# Variants of a minibinder against ribosomal protein uL14

The target was eukaryotic large ribosomal subunit protein uL14.

Target sequence: MSKAQAVGSNYRVSLGLPVGAVMNSADNSGAKNLYVIAVKGIKGRLNRLPSAGVGDMVMATVKKGKPELRKKVCTGLVVRQRKHWKRKDGVYIYFEDNAGVMCNPKGEVKGNILGPVAKECSDLWPKVATNAGTIV

Starting binder sequence: SEPFVDRFDDLHGQLVRLMLQGRWVRIMYALLLQIFEIAIKPQRSERDKRELDRLLDELEREINQ

Predicted starting complex, target first:
Amino acid sequence: MSKAQAVGSNYRVSLGLPVGAVMNSADNSGAKNLYVIAVKGIKGRLNRLPSAGVGDMVMATVKKGKPELRKKVCTGLVVRQRKHWKRKDGVYIYFEDNAGVMCNPKGEVKGNILGPVAKECSDLWPKVATNAGTIV
Amino acid sequence: SEPFVDRFDDLHGQLVRLMLQGRWVRIMYALLLQIFEIAIKPQRSERDKRELDRLLDELEREINQ
């Protein structure tokens, strides 16, 4: 989990999406990508670019997609990342792309999630688990 | 439309460049979060719109020093 530190555990997801990153949309909202503006819950550290990983909620805008989506800011959840991280069983995992889904500020996803979702994300967000077809 | 989104995107791009240079400060990030809290509202009052403009002006001032 990218938020394993907030749960007070010995588990940490490496953060693959700095502020300014663009990730694919993995939902059927009409967005083709999401641009990361900020990471919720991050207070920033000196000389470190705030970054998100799977399971993090981000402030985002849409750079490609339906025109009405490009006119507003939105909340997103990171469901896949290219940067690998180590799981408790000692296996390293990574995804082929960086991807996220649009959600409301409570983390509720309205549509279907396309493609695989990291288990770390689905464990944190019940609506992601419900709307995902494949959890890895 | 939402003309603030273009201005916000431009200022955010400038902020990201400062972040990569190690020149950013916490107030800039705090301003981003405050802007987002207003911008995400489904309907914004005239007070919300004025506050959004003020926050964008403040962010621009902080970025330009």
């Amino acid at each position: 989990m990218s938020k394993a530190q907030a749960v007070g555990s010995n588990y940490r997801v490496s953060l693959g999406l700095p502020v300014g990153a663009v990730m694919n949309s993995a939902d059927n909202s009409g967005a083709k990508n999401l641009y990361v503006i900020a990471v919720k819950g991050i207070k920033g550290r000196l000389n470190r670019l705030p970054s998100a990983g799977v399971g993090d909620m981000v402030m985002a805008t849409v750079k490609k997609g339906k025109p009405e989506l490009r006119k507003k800011v939105c909340t997103g959840l990171v469901v896949r990342q290219r940067k690998h991280w180590k799981r408790k069983d000692g296996v390293y995992i990574y995804f082929e792309d960086n991807a996220g889904v649009m959600c409301n500020p409570k983390g509720e996803v309205k549509g279907n999630i396309l493609g695989p979702v990291a288990k770390e994300c689905s464990d944190l967000w019940p609506k992601v688990a419900t709307n995902a077809g494949t959890i890895v | 439309s939402e003309p603030f989104v273009d201005r916000f995107d431009d200022l955010h791009g400038q902020l990201v460049r400062l972040m990569l240079q190690g020149r950013w400060v916490r107030i800039m990030y705090a301003l981003l979060l405050q802007i987002f809290e207003i911008a995400i509202k489904p309907q914004r009052s005239e007070r919300d719109k004025r506050e959004l403009d003020r926050l964008l002006d403040e962010l621009e001032r902080e970025i330009n020093q």

All structures and binding outcomes were computed predictions, and none was measured experimentally.

1. M19I replaced a methionine in the binder's first helix that lay against target Leu49 and Pro50. Predicted binding was weaker than for the starting design, which remained the running best. The variant could not be placed reliably, perhaps because a side chain branched near the backbone fitted poorly against this target loop.

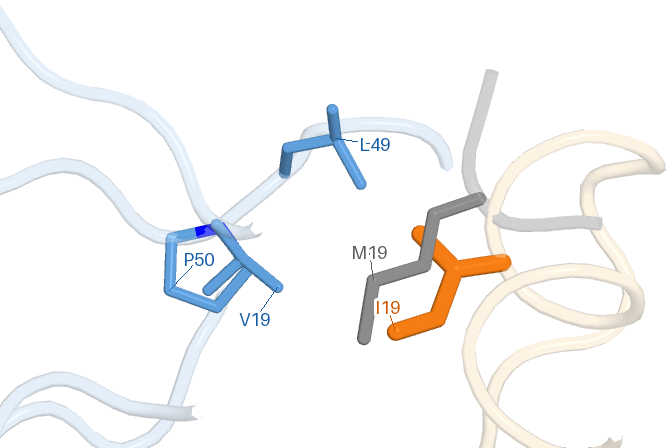
M19I beside target Val19, Leu49 and Pro50, with the old side chain gray, the new one orange and target residues blue. Only one of the repeated predictions is pictured each time, with dashes for its possible hydrogen bonds; only those that persist from model to model count as bonds in the text.

2. L18A and F36Y altered binder Leu18, which had no consistent partner, and Phe36, which rested on target Met59, Val73 and Cys74 from the second helix. According to the prediction, the variant bound about as well as the running best, and it was not kept. Tyr36 traded the Cys74 contact for a hydrogen bond to target Thr75, possibly an even exchange.

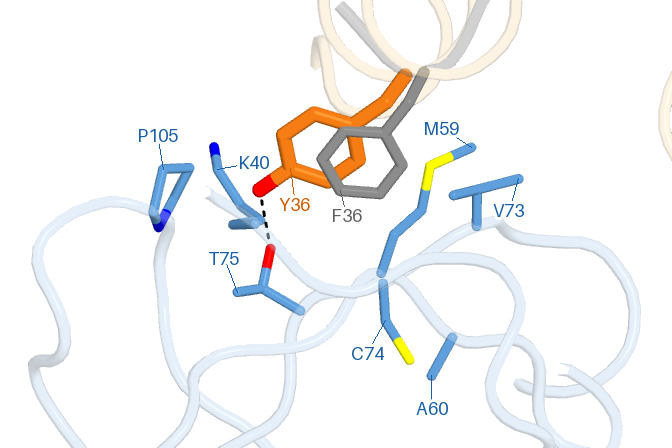
F36Y near target Met59, Val73, Cys74 and Thr75.

3. L15F enlarged a first-helix leucine that had no lasting target contact. For predicted binding, the edit was beneficial, and it was carried forward. Phe15 only grazed target Val19, so direct contact explained little of the gain.

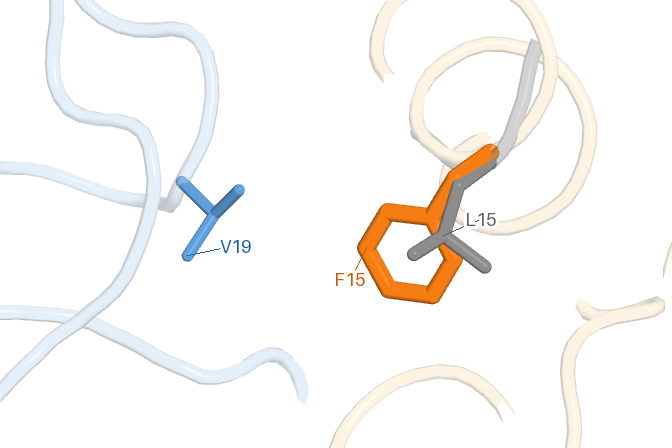
L15F beside target Val19.

4. D6E and Y29E changed binder Asp6, which brushed target Lys71, and Tyr29, which lay against target Ala38, Lys43 and Pro50 and hydrogen-bonded to the Val39 backbone. Modelled binding was far weaker than for the running best. No dependable complex emerged. Exchanging a well-packed ring for a charge was the likelier cause, although the edits were not separated.

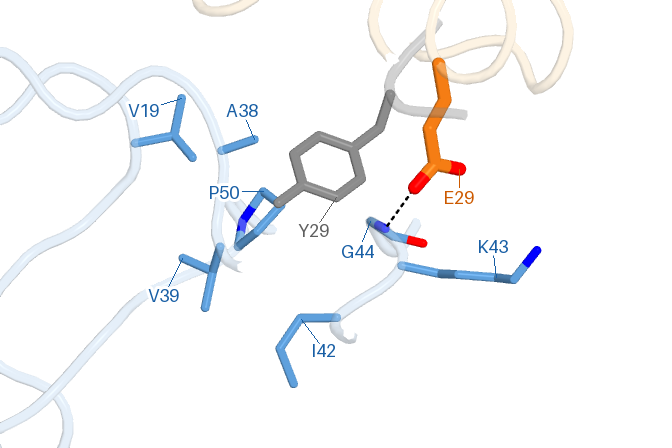
Y29E near target Ala38, Val39, Lys43 and Pro50.

5. R26Q replaced a second-helix arginine that lightly touched target Lys43 and Gly44. The variant was predicted to bind much like the running best and was set aside. Gln26 met target Gly44 and hydrogen-bonded to its backbone, apparently for little net gain.

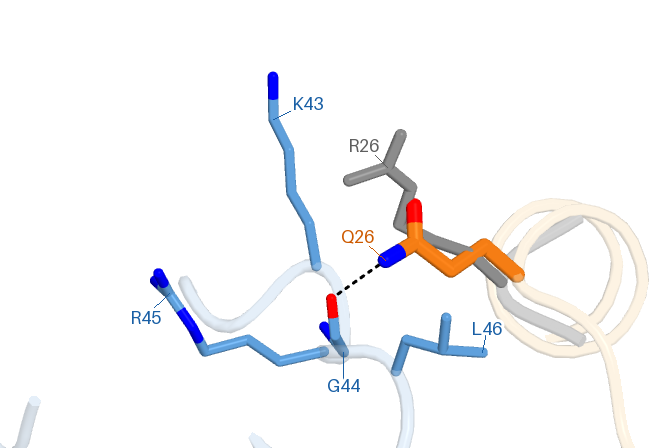
R26Q beside the target loop from Lys43 to Leu46.

6. V5A and F15Y changed binder Val5, which rested on target Lys71, and Phe15, which grazed target Val19. For computed binding, the pair was very harmful. The binder's position became uncertain. Lost packing at position 5 or a poorly accommodated hydroxyl at 15 could have been responsible.

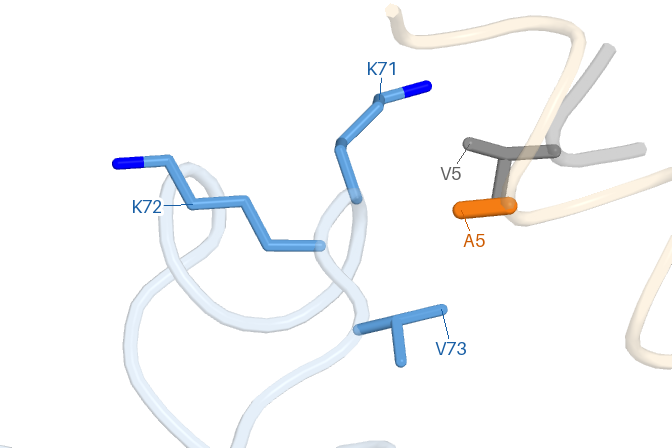
V5A near target Lys71, Lys72 and Val73.

7. H12F was paired with A39L. Binder His12 lay against target Tyr35 and Ile37, hydrogen-bonding to the former and to the backbone of the latter, while binder Ala39 touched target Val73. Predicted binding fell far below that of the running best. No reliable arrangement was found. Phenylalanine could not supply histidine's hydrogen bonds, though crowding by Leu39 may also have mattered.

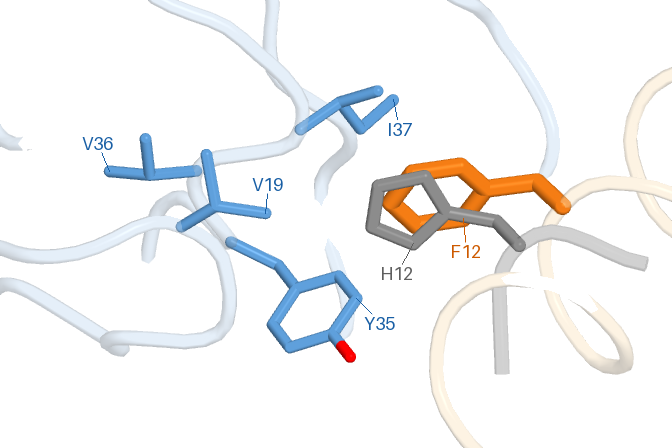
H12F near target Val19, Tyr35, Val36 and Ile37.

8. D9M replaced a first-helix aspartate that formed a salt bridge with target Lys63. According to the prediction, the variant bound far better than the running best, which it replaced. Met9 lay across target Tyr35, Ile37 and Thr61, while binder Ala39 lost contact with target Val73. Covering this largely nonpolar strand surface was probably worth more than a salt bridge competing with water.

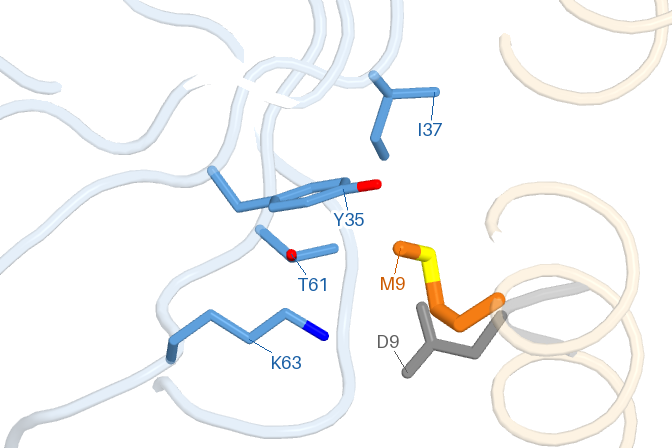
D9M among target Tyr35, Ile37, Thr61 and Lys63.

9. E2D and R26Q altered binder Glu2, which brushed target Lys71, and Arg26, which now touched target Leu46 and hydrogen-bonded to the Gly44 backbone. For predicted binding, the pair was beneficial, and both were kept. Asp2 still brushed Lys71, Gln26 retained the hydrogen bond while settling against Gly44, and binder Val5 gained contact with target Val73. R26Q alone had been neutral in an earlier background, so the source of the gain was unclear.

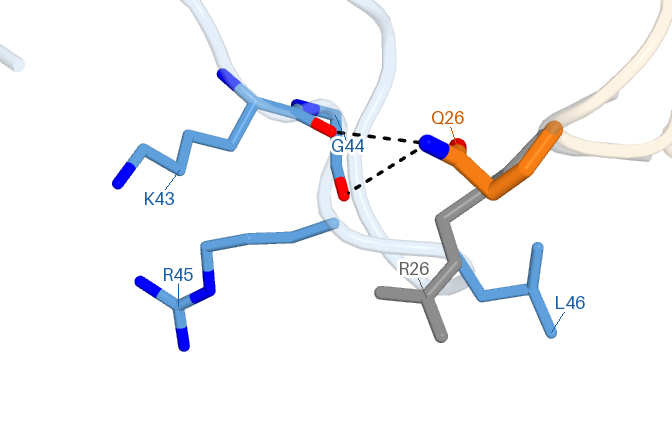
R26Q with target Lys43, Gly44, Arg45 and Leu46.

10. M19G and L32V shrank binder Met19, then against target Val19, Leu49 and Pro50, and Leu32, which skimmed target Ile37. Modelled binding was stronger than for the running best, and both edits were carried forward. Gly19 only grazed Leu49, as Val32 did target Ile37 and Ala38. Binder Phe15 now reached Leu49 and binder Val16 met target Val19 and Gly20, although binder Trp24 left Pro50. Smaller side chains may have let neighbouring residues settle closer.

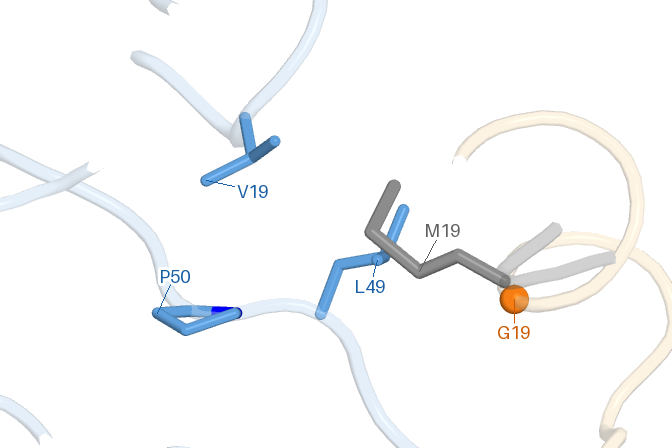
M19G beside target Val19, Leu49 and Pro50.

11. F8R replaced a first-helix phenylalanine that rested on target Ile37. The variant was predicted to bind far worse than the running best. It had no trustworthy placement, probably because a charged side chain suited this hydrophobic patch poorly.

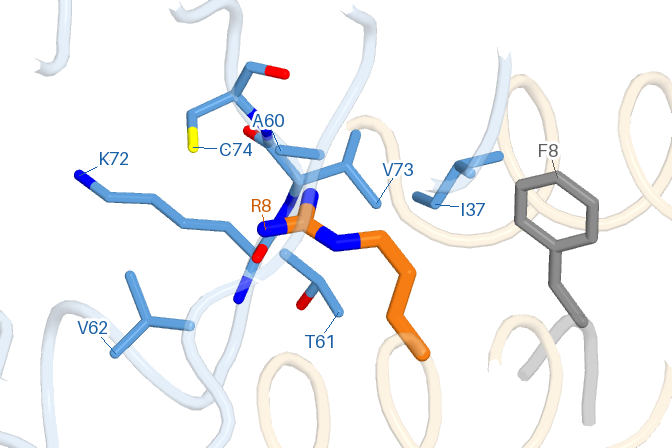
F8R, laid onto the earlier design's pose, near target Ile37, Thr61 and Val73.

12. H12R replaced the binder histidine that hydrogen-bonded to target Tyr35 and the Ile37 backbone. For computed binding, the edit was very harmful. The complex could not be modelled with confidence. Although also a hydrogen-bond donor, arginine presumably could not reproduce the geometry of the compact ring.

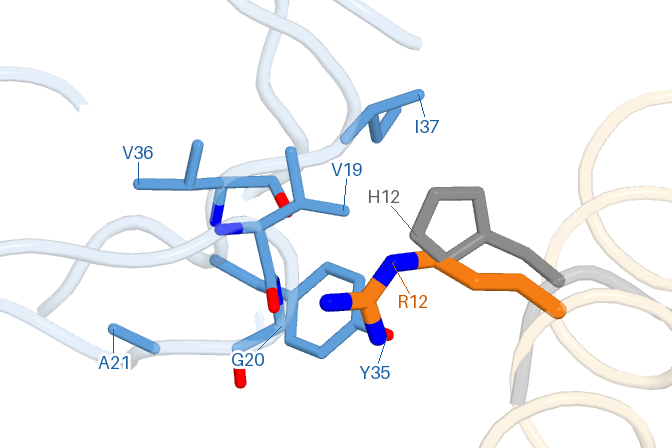
H12R, laid onto the earlier design's pose, near target Val19, Tyr35 and Ile37.

13. V32L restored leucine where binder Val32 lightly touched target Ile37 and Ala38. Predicted binding was far weaker than for the running best. Leu32 made no consistent contact, and binder Val16 lost target Val19, although binder Phe8 gained target Val73. This suggested that valine contributed to variant 10, perhaps by changing how the helices sat on the target.

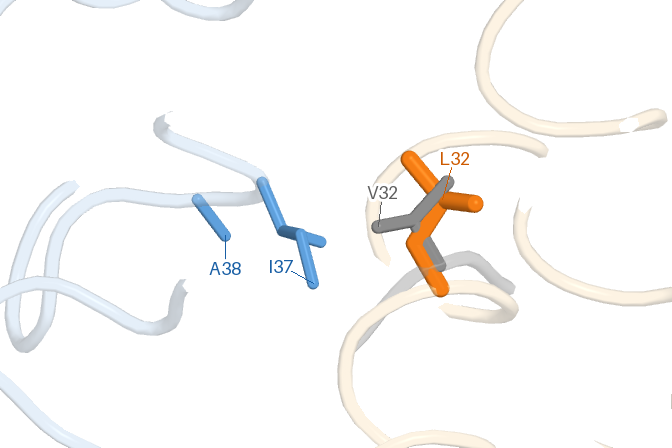
V32L beside target Ile37 and Ala38.

14. G19A and W24D changed binder Gly19, which grazed target Leu49, and the binder's loop residue Trp24, which brushed target Asn47. According to the prediction, the variant bound about as well as the running best, and it was not adopted. Ala19 rested on Leu49, Asp24 still brushed Asn47, and binder Val16 lost target Val19. A methyl group at 19 and a charge at 24 thus seemed tolerable, at least together.

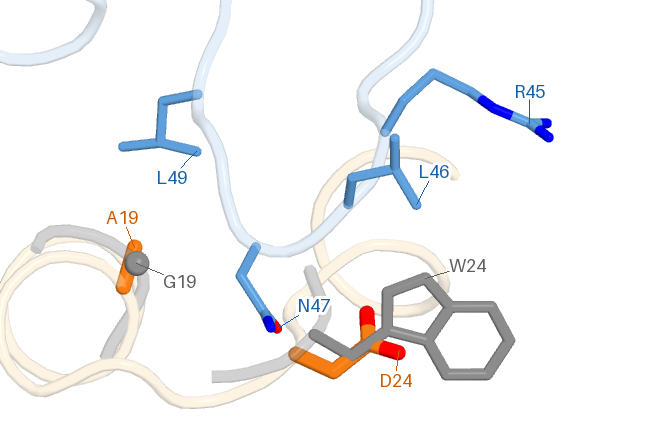
W24D and G19A near target Arg45, Leu46, Asn47 and Leu49.

15. V5E replaced a first-helix valine that now lay against target Lys72 and Val73. For predicted binding, the edit was harmful. Glu5 rested on target Lys71 instead, with no salt bridge, suggesting that nonpolar contact mattered more here than matching the lysines' charge.

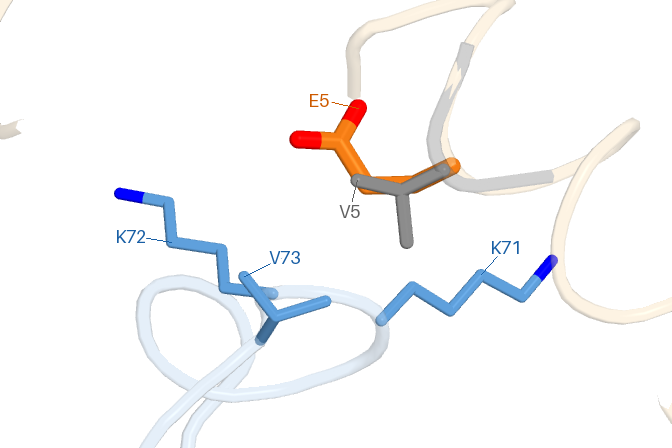
V5E beside target Lys71, Lys72 and Val73.

16. G13M and Y29V altered binder Gly13, which skimmed target Tyr35, and Tyr29, which contacted target Ala38, Ile42, Lys43, Gly44 and Pro50 and hydrogen-bonded to the Val39 backbone. Modelled binding was far weaker than for the running best. Met13 only brushed target Tyr35 and Lys63, Val29 had no lasting partner, and binder Leu20 lost target Leu49. As in variant 4, removal of the tyrosine was the likely cause but was not isolated.

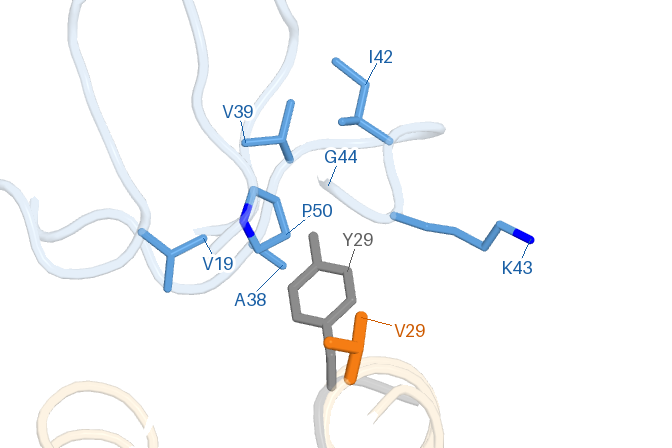
Y29V near target Ala38, Val39, Ile42, Lys43, Gly44 and Pro50.

17. H12F, now made alone, replaced the binder histidine hydrogen-bonded to target Tyr35 and the Ile37 backbone. The variant was predicted to bind far worse than the running best. Phe12 lay against target Val19, Tyr35 and Ile37 without either hydrogen bond, and binder Val16 lost target Val19 and Gly20. Ring packing apparently could not replace the polar interactions.

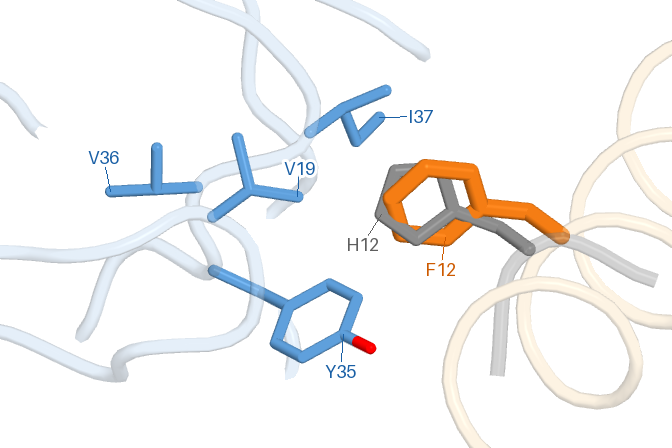
H12F beside target Val19, Tyr35, Val36 and Ile37.

18. G19I and G22A replaced binder glycines that lightly touched target Leu49 and Asn47, respectively. For computed binding, the pair was very harmful. No reliable placement was obtained. Ile19 may have fitted poorly, as in variant 1, and Ala22 may have strained the binder's loop.

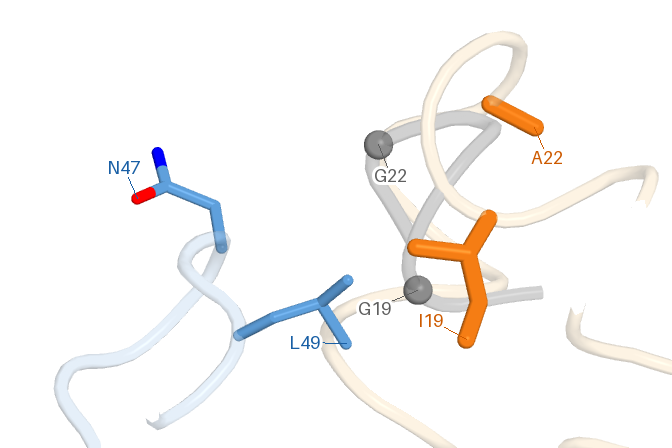
G19I and G22A near target Asn47 and Leu49.

Variant 10 was the best overall and was predicted to bind far better than the start, with a confidently modelled interface. It carried E2D, D9M, L15F, M19G, R26Q and L32V.

Final binder sequence: SDPFVDRFMDLHGQFVRLGLQGRWVQIMYALVLQIFEIAIKPQRSERDKRELDRLLDELEREINQ

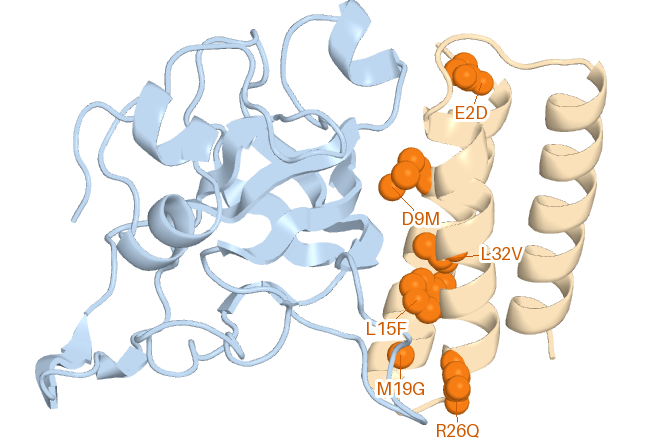
The final complex, with the target pale blue, the binder pale orange and side chains that differ from the start as orange spheres.

The predictions favored nonpolar coverage of the target's strands and adjoining loops. In the binder's first helix, this meant valine at 5 against target Lys72 and Val73, phenylalanine at 8 on Ile37, and methionine at 9 across Tyr35, Ile37 and Thr61. In the second, either phenylalanine or tyrosine at 36 served against target Met59 and Val73. Binder Phe15, Val16, Leu20, Val25, Leu33 and Ile40 completed the surface, though of these only position 15 was varied. Two binder rings combined packing with hydrogen bonds to the target backbone: His12 at Ile37 and, on less direct evidence, Tyr29 at Val39.

The predictions also favored small side chains at two binder positions, glycine or possibly alanine at 19 and valine at 32. They disfavored isoleucine at 19, a return to leucine at 32, the charged residues tried at 5, 8 and 9, and every variant that replaced His12 or Tyr29.